Edits to a minibinder against Culicoides sonorensis CSON014215

The target was the CSON014215 protein of Culicoides sonorensis.

Target sequence: MFLNKEARAEIVGPTVKYLTPGSTLKLICRVLQSTEKTAYIFWYHNNRMINYDMDRGINVSTEADFHNSELTILHANKEHSGNYTCVPQNSQPASTIVHIFKEVIFSESIQLLSKQVIAENVK

Starting binder sequence: SEKKKKKFRKNLPKITDQILKKIYPVLKKYAKKNGYSIKRLDKFFKKAKKKYPKFFKKAKTEDELIDLNENFYLYTVFLMRNQ

The two are predicted to dock like this:
Amino acid sequence: MFLNKEARAEIVGPTVKYLTPGSTLKLICRVLQSTEKTAYIFWYHNNRMINYDMDRGINVSTEADFHNSELTILHANKEHSGNYTCVPQNSQPASTIVHIFKEVIFSESIQLLSKQVIAENVK
Amino acid sequence: SEKKKKKFRKNLPKITDQILKKIYPVLKKYAKKNGYSIKRLDKFFKKAKKKYPKFFKKAKTEDELIDLNENFYLYTVFLMRNQ
């Protein structure tokens, strides 16, 4: 039996993420270098599987080929802080720590200036 | 919308550079309001600028880049508050 030790999950972005309360938490998991069929991608928050927690405001959307999965939480709060782990079938998992903390006054300015610069360069 | 996606991918290094130049004044305003020295800000801004380029160049969508920019800002704020 030959296992592909290079098959792994990757969560897009830094391994520690920072948000303010009320922001949308979005995590994207990509499956890299898989040579075996992937039939599922599970998400965990602090050791609790959250794939089926729509009633808690947690949306998991996984592509039909199981190479990408997107976790979305609208209006995230401090209870959504913690460890998030993406676990695809037959691949090494990936984790990200999320810190949601109140920042006074300026984070919305970052979103606005980002949108303005992007718009100026993609019109 | 495919024209915009193609331009986004083509211009990503330029967009990223422009955004970082605009984030610094916002961080200066934060530092001034909260009593942090410019030396302290520059220390942690440099640290963030060393950590983040690998993430910026991998951004595939506009929304991913917007989230990374906010995360960069908040990371720098977090360092100034907790280091």
């Amino acid at each position: 039996m030959f296992l592909n030790k290079e098959a792994r999950a990757e969560i897009v972005g830094p391994t520690v993420k920072y948000l303010t309360p009320g922001s949308t938490l979005k995590l994207i998991c990509r499956v890299l270098q898989s040579t075996e069929k992937t039939a599922y991608i599970f998400w965990y928050h602090n050791n609790r599987m959250i794939n089926y927690d729509m009633d808690r405001g947690i949306n998991v959307s996984t592509e039909a080929d199981f190479h990408n999965s997107e976790l979305t939480i609208l209006h995230a709060n401090k209870e959504h802080s913690g460890n998030y782990t993406c676990v695809p079938q037959n691949s090494q998992p990936a984790s990200t720590i999320v810190h949601i903390f109140k920042e006074v006054i300026f984070s919305e300015s970052i979103q606005l200036l980002s949108k303005q610069v992007i718009a100026e360069n993609v019109k | 919308s495919e024209k915009k996606k193609k331009k986004f991918r083509k211009n990503l290094p330029k967009i990223t550079d422009q955004i970082l130049k605009k984030i610094y004044p916002v961080l200066k305003k934060y530092a001034k309001k909260n009593g942090y020295s410019i030396k302290r800000l520059d220390k942690f801004f440099k640290k963030a600028k060393k950590k983040y380029p690998k993430f910026f160049k991998k951004a595939k969508t506009e929304d991913e880049l917007i989230d990374l920019n906010e995360n960069f800002y908040l990371y720098t704020v977090f360092l100034m508050r907790n280091q």

All structures and binding effects described here were computed, and however plausible, none was measured.

1. The first round made the edit K60Q, and predicted binding was essentially unchanged. In the binder loop before helix 3, K60 had lain against the target's R30, placing like charges together. The neutral glutamine hydrogen-bonded to R30 instead. This apparently better pairing brought no overall benefit, and the starting design remained the parent.

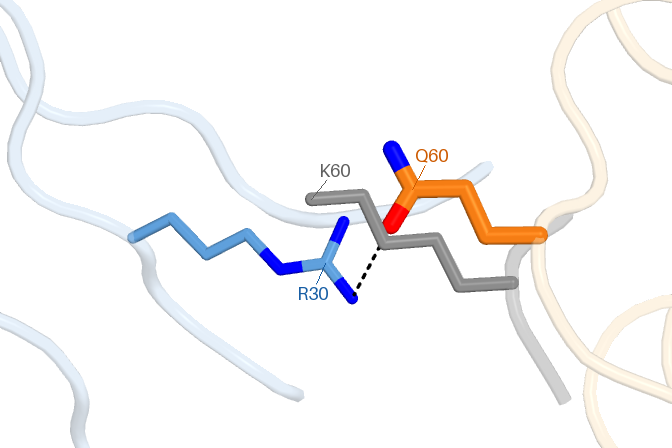
The K60Q edit beside R30, with the old side chain in gray, the new one in orange and target residues in blue. In every panel, a dashed line is a polar contact in that particular model; the description keeps to bonds found in a majority of the models.

2. K4E, near the start of binder helix 1, left the modelled interaction about as strong as before. The lysine had only grazed the target's V122, whereas the glutamate packed against it. A valine offers no partner for either charge, which may explain why the reversal mattered so little. The edit was not kept.

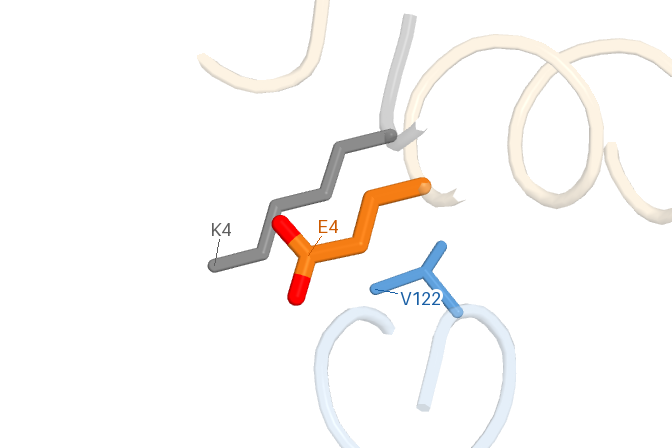
The K4E edit and target residue V122.

3. F8Y and N11T in helix 1, together with F78I in helix 3, came out far behind in the prediction. In the parent, F8 had packed on the target's V122, N11 had hydrogen-bonded to the backbone of N121, and F78 had rested against Y18 and F101. The variant could not be placed reliably on the target, so its contacts were unknown. Shortening the polar side chain or losing the ring among target aromatics could have been costly, but no edit could be blamed individually. The parent stood.

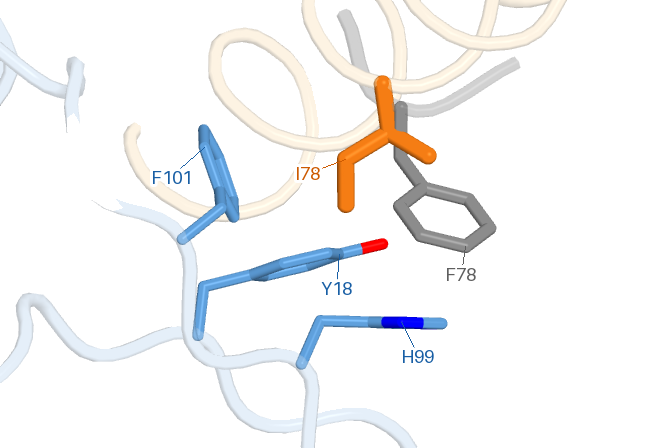
The F78I edit with target residues Y18, H99 and F101.

4. With N34K in helix 1, predicted affinity was much higher. The asparagine had made no lasting contact, while the longer, positively charged lysine formed a salt bridge with the target's E103. Binder residues Y73 and L74 stopped packing on E103, and E64 gained contact with the target's V12. Giving the acidic side chain a complementary charge was the likeliest source of the gain. This design became the parent.

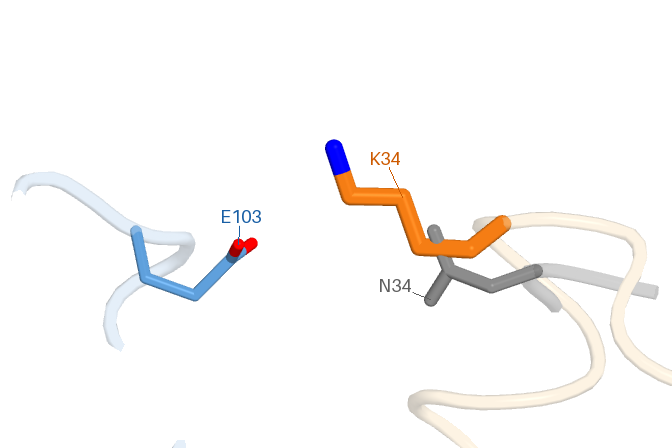
The N34K edit and target residue E103.

5. F55Y, in helix 2, was predicted to bind better and was carried forward. The phenylalanine had packed on G13 and P14 in a target loop, and the tyrosine kept only the contact with P14. The binder's K60 also no longer sat close to the like charge of R30, although round 1 suggested that this mattered little. The added hydroxyl showed no hydrogen bond in this model, so the contacts left the gain largely unexplained.

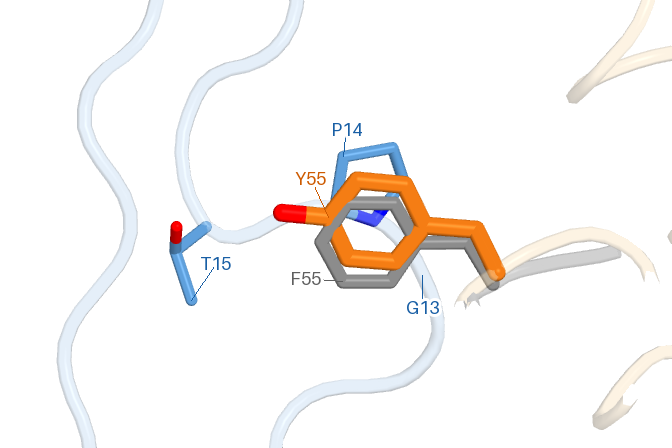
The F55Y edit with target residues G13, P14 and T15.

6. The modelled interaction got weaker with V26Y in helix 1. The valine had packed on the target's F106 and I110; the tyrosine kept both and also reached S109 and L113 on the target helix. Nearby, binder residues Y30 and K33 lost contact with V104. The bulky ring may have shifted how the helices lay together, so that touching more of the target did not mean a better fit. Valine was retained.

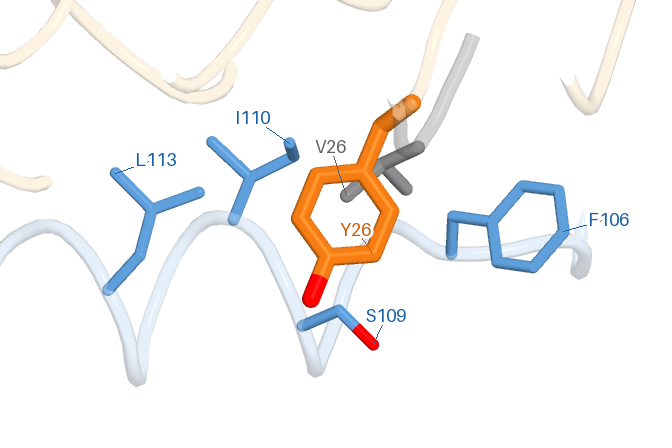
The V26Y edit with target residues F106, S109, I110 and L113.

7. K4R came out level with the parent in the prediction. Lysine, which by now packed on the target's V122, gave way to an arginine that did the same. As in round 2, this position seemed indifferent to which long, charged side chain it carried. The parent was unchanged.

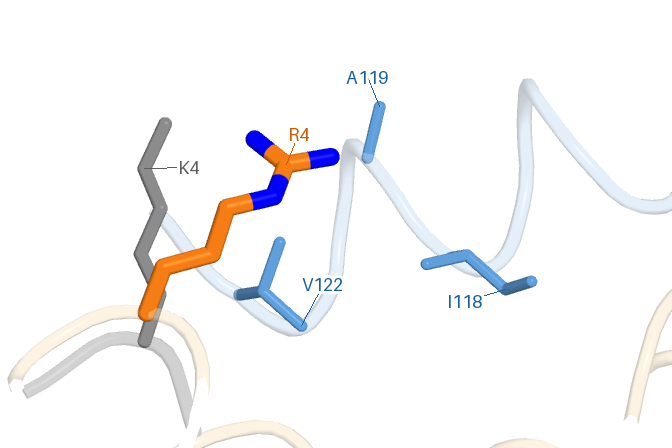
The K4R edit with target residues I118, A119 and V122.

8. Predicted binding was far weaker after Y75F in helix 3, and the edit was dropped. Both rings packed on the target's Y18, and they differed only by the hydroxyl, for which no hydrogen bond to the target had been seen. Elsewhere, the binder's L74 lost L19, Y30 and K33 moved from V104 to I105, and Y55 gained a hydrogen bond to T15. These shifts hinted at altered seating but did not clearly account for so large a loss.

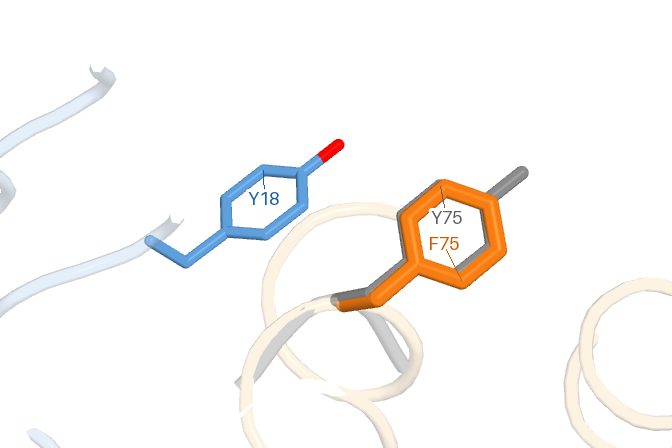
The Y75F edit and target residue Y18.

9. The combination of F8M, L68M and L74S was predicted to bind much worse. In helix 1, M8 kept the phenylalanine's contact with the target's V122 and added I118. In helix 3, M68 lost the leucine's packing on P14 and only brushed V12 and G13, while the small, polar S74 kept Y18 but lost L19. A salt bridge also appeared between the binder's D67 and the target's K17. Poorer hydrophobic packing along helix 3 was a plausible cause, though the edits were not separated, and none was kept.

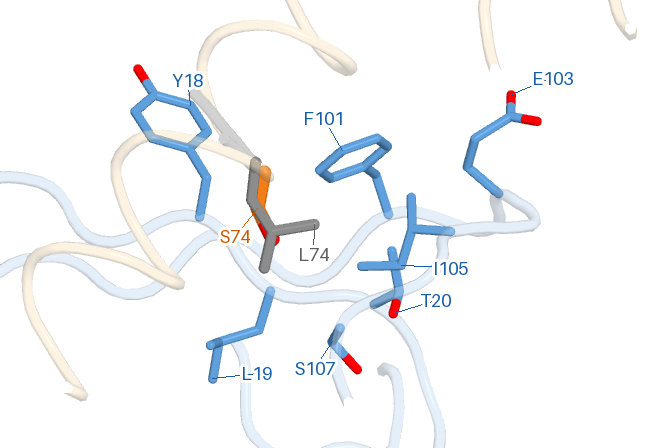
The L74S edit with nearby target residues, including Y18, L19 and F101.

10. Y75W gave a much lower predicted affinity and was discarded. Like the tyrosine, the tryptophan packed on the target's Y18, and binder residues Y30 and K33 again lost V104. With both a smaller and a larger ring faring poorly, aromatic character alone appeared insufficient. The site may have needed tyrosine's particular shape and hydroxyl, although the contacts did not show why.

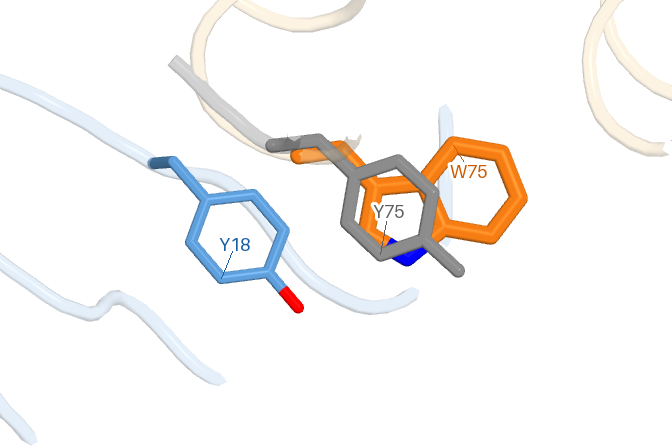
The Y75W edit and target residue Y18.

11. L68A, in helix 3, made the modelled interaction far weaker. The leucine had packed on the target's P14, whereas alanine's methyl group made no persistent contact. Covering the nonpolar proline ring therefore seemed important, consistent with round 9, in which methionine had also lost that contact. The parent kept its leucine.

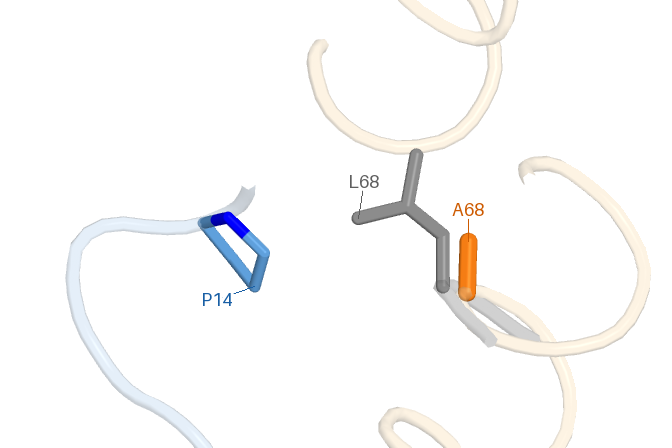
The L68A edit and target residue P14.

12. K51R, in helix 2, made no appreciable difference to predicted binding. Neither side chain held a contact with the target, and the charge was conserved, so there was probably little for the edit to alter. It was not adopted.

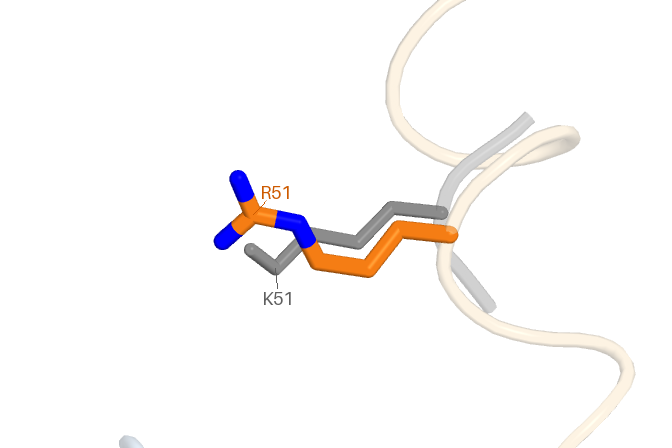
The K51R edit, with no target residue near enough to be drawn.

13. Y75I fell far behind the parent in the prediction and was set aside. The tyrosine that had packed on the target's Y18 was replaced by a shorter, branched side chain with neither ring nor hydroxyl. No trustworthy bound arrangement emerged, so new contacts could not be assigned. The result agreed with rounds 8 and 10 in suggesting a specific preference for tyrosine.

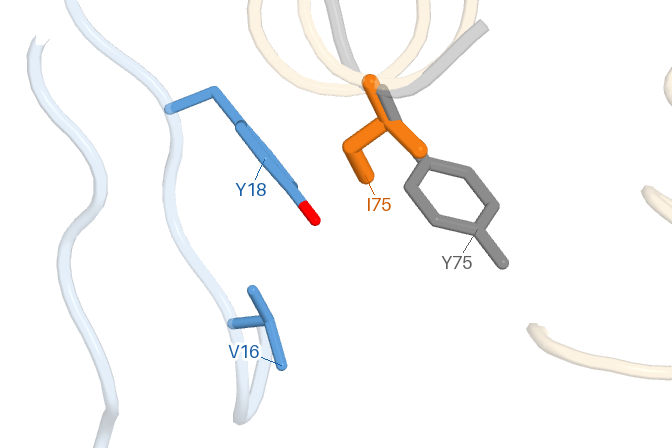
The Y75I edit with target residues V16 and Y18.

14. K4R and K14R in helix 1, with R81Q in helix 3, came out ahead in the prediction and formed the new parent. R4 packed on the target's V122 as lysine had. R14 hydrogen-bonded to N121, which K14 had scarcely reached. Q81 stayed against F101 but lost the arginine's hydrogen bond to the K102 backbone. Elsewhere, hydrogen bonds appeared from the binder's Y55 to T15 and from N71 to the V16 backbone, while K29 and Y30 lost F106. Because K4R alone had been neutral, the gain probably involved one or both of the other edits, but their shares were unresolved.

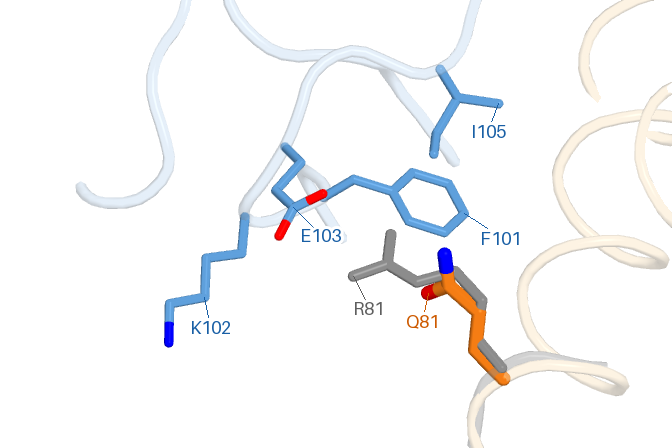
The R81Q edit with target residues F101, K102, E103 and I105.

15. After R14Q, L74K and Q81R, predicted binding was much weaker. Q14 lost the hydrogen bond to the target's N121, while R81 recovered the one to the K102 backbone. L74 had nestled among the target's Y18, L19, F101 and I105; lysine kept only Y18 of these and added V104. The binder's E70 and N71 also lost their hydrogen bonds to S107 and V16, respectively. A charge in this hydrophobic patch was a likely liability, but L74 was never edited alone. All the edits were dropped.

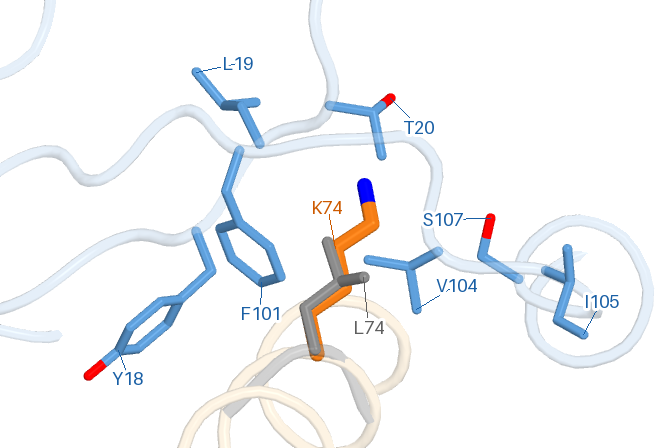
The L74K edit with nearby target residues, including Y18, L19, F101, V104 and I105.

16. D67N, in helix 3, was predicted to bind far worse and was not kept. The aspartate had only just touched the target's K17, the asparagine made no stable contact, and the binder's N71 lost its hydrogen bond to the V16 backbone. Since the side chains are similar in size, the lost negative charge was the probable cause. Attraction to K17 can act without close contact, and round 9 had shown that the pair could form a salt bridge.

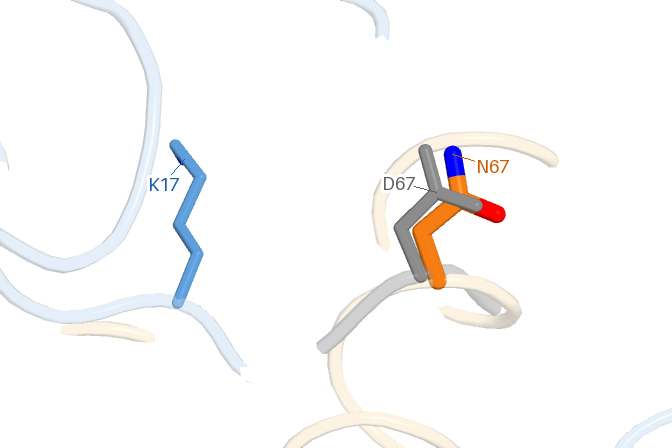
The D67N edit and target residue K17.

The best design was that of round 14, carrying K4R, K14R, N34K, F55Y and R81Q. Its interface was modelled with confidence, and it was predicted to bind far better than the starting design.

Final binder sequence: SEKRKKKFRKNLPRITDQILKKIYPVLKKYAKKKGYSIKRLDKFFKKAKKKYPKYFKKAKTEDELIDLNENFYLYTVFLMQNQ

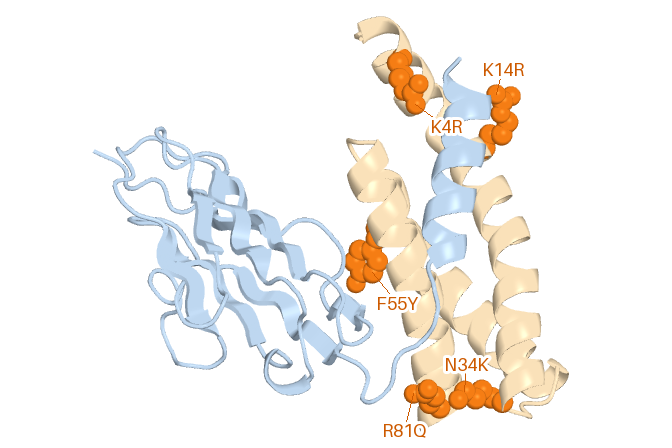
The whole final complex, with the target in pale blue, the binder in pale orange and the side chains that differ from the start as orange spheres.

The predictions favored a closely fitted binder helix 3, with leucine at 68 on the target's P14, tyrosine at 75 on Y18 and a negative charge at 67 near K17. Hydrophobic L74 and aromatic F78 against the target's Y18 and F101 also appeared valuable, though they were changed only in combinations. Along the target helix, the binder's I19, I23, V26 and I66 supplied nonpolar packing, while Q18, N69 and E70 supplied hydrogen bonds; of these, only V26 was tested.

The predictions also favored lysine at binder position 34, although its salt bridge to E103 was not evident in the final model, tyrosine at 55 beside P14, and arginine at 14 in a set with R4 and Q81. Positions 4, 51 and 60 tolerated the edits tried. The changes to avoid were a bulky ring at 26, neutralizing D67, shortening L68, replacing Y75 even with another aromatic and, less certainly, placing a polar or charged side chain at 74.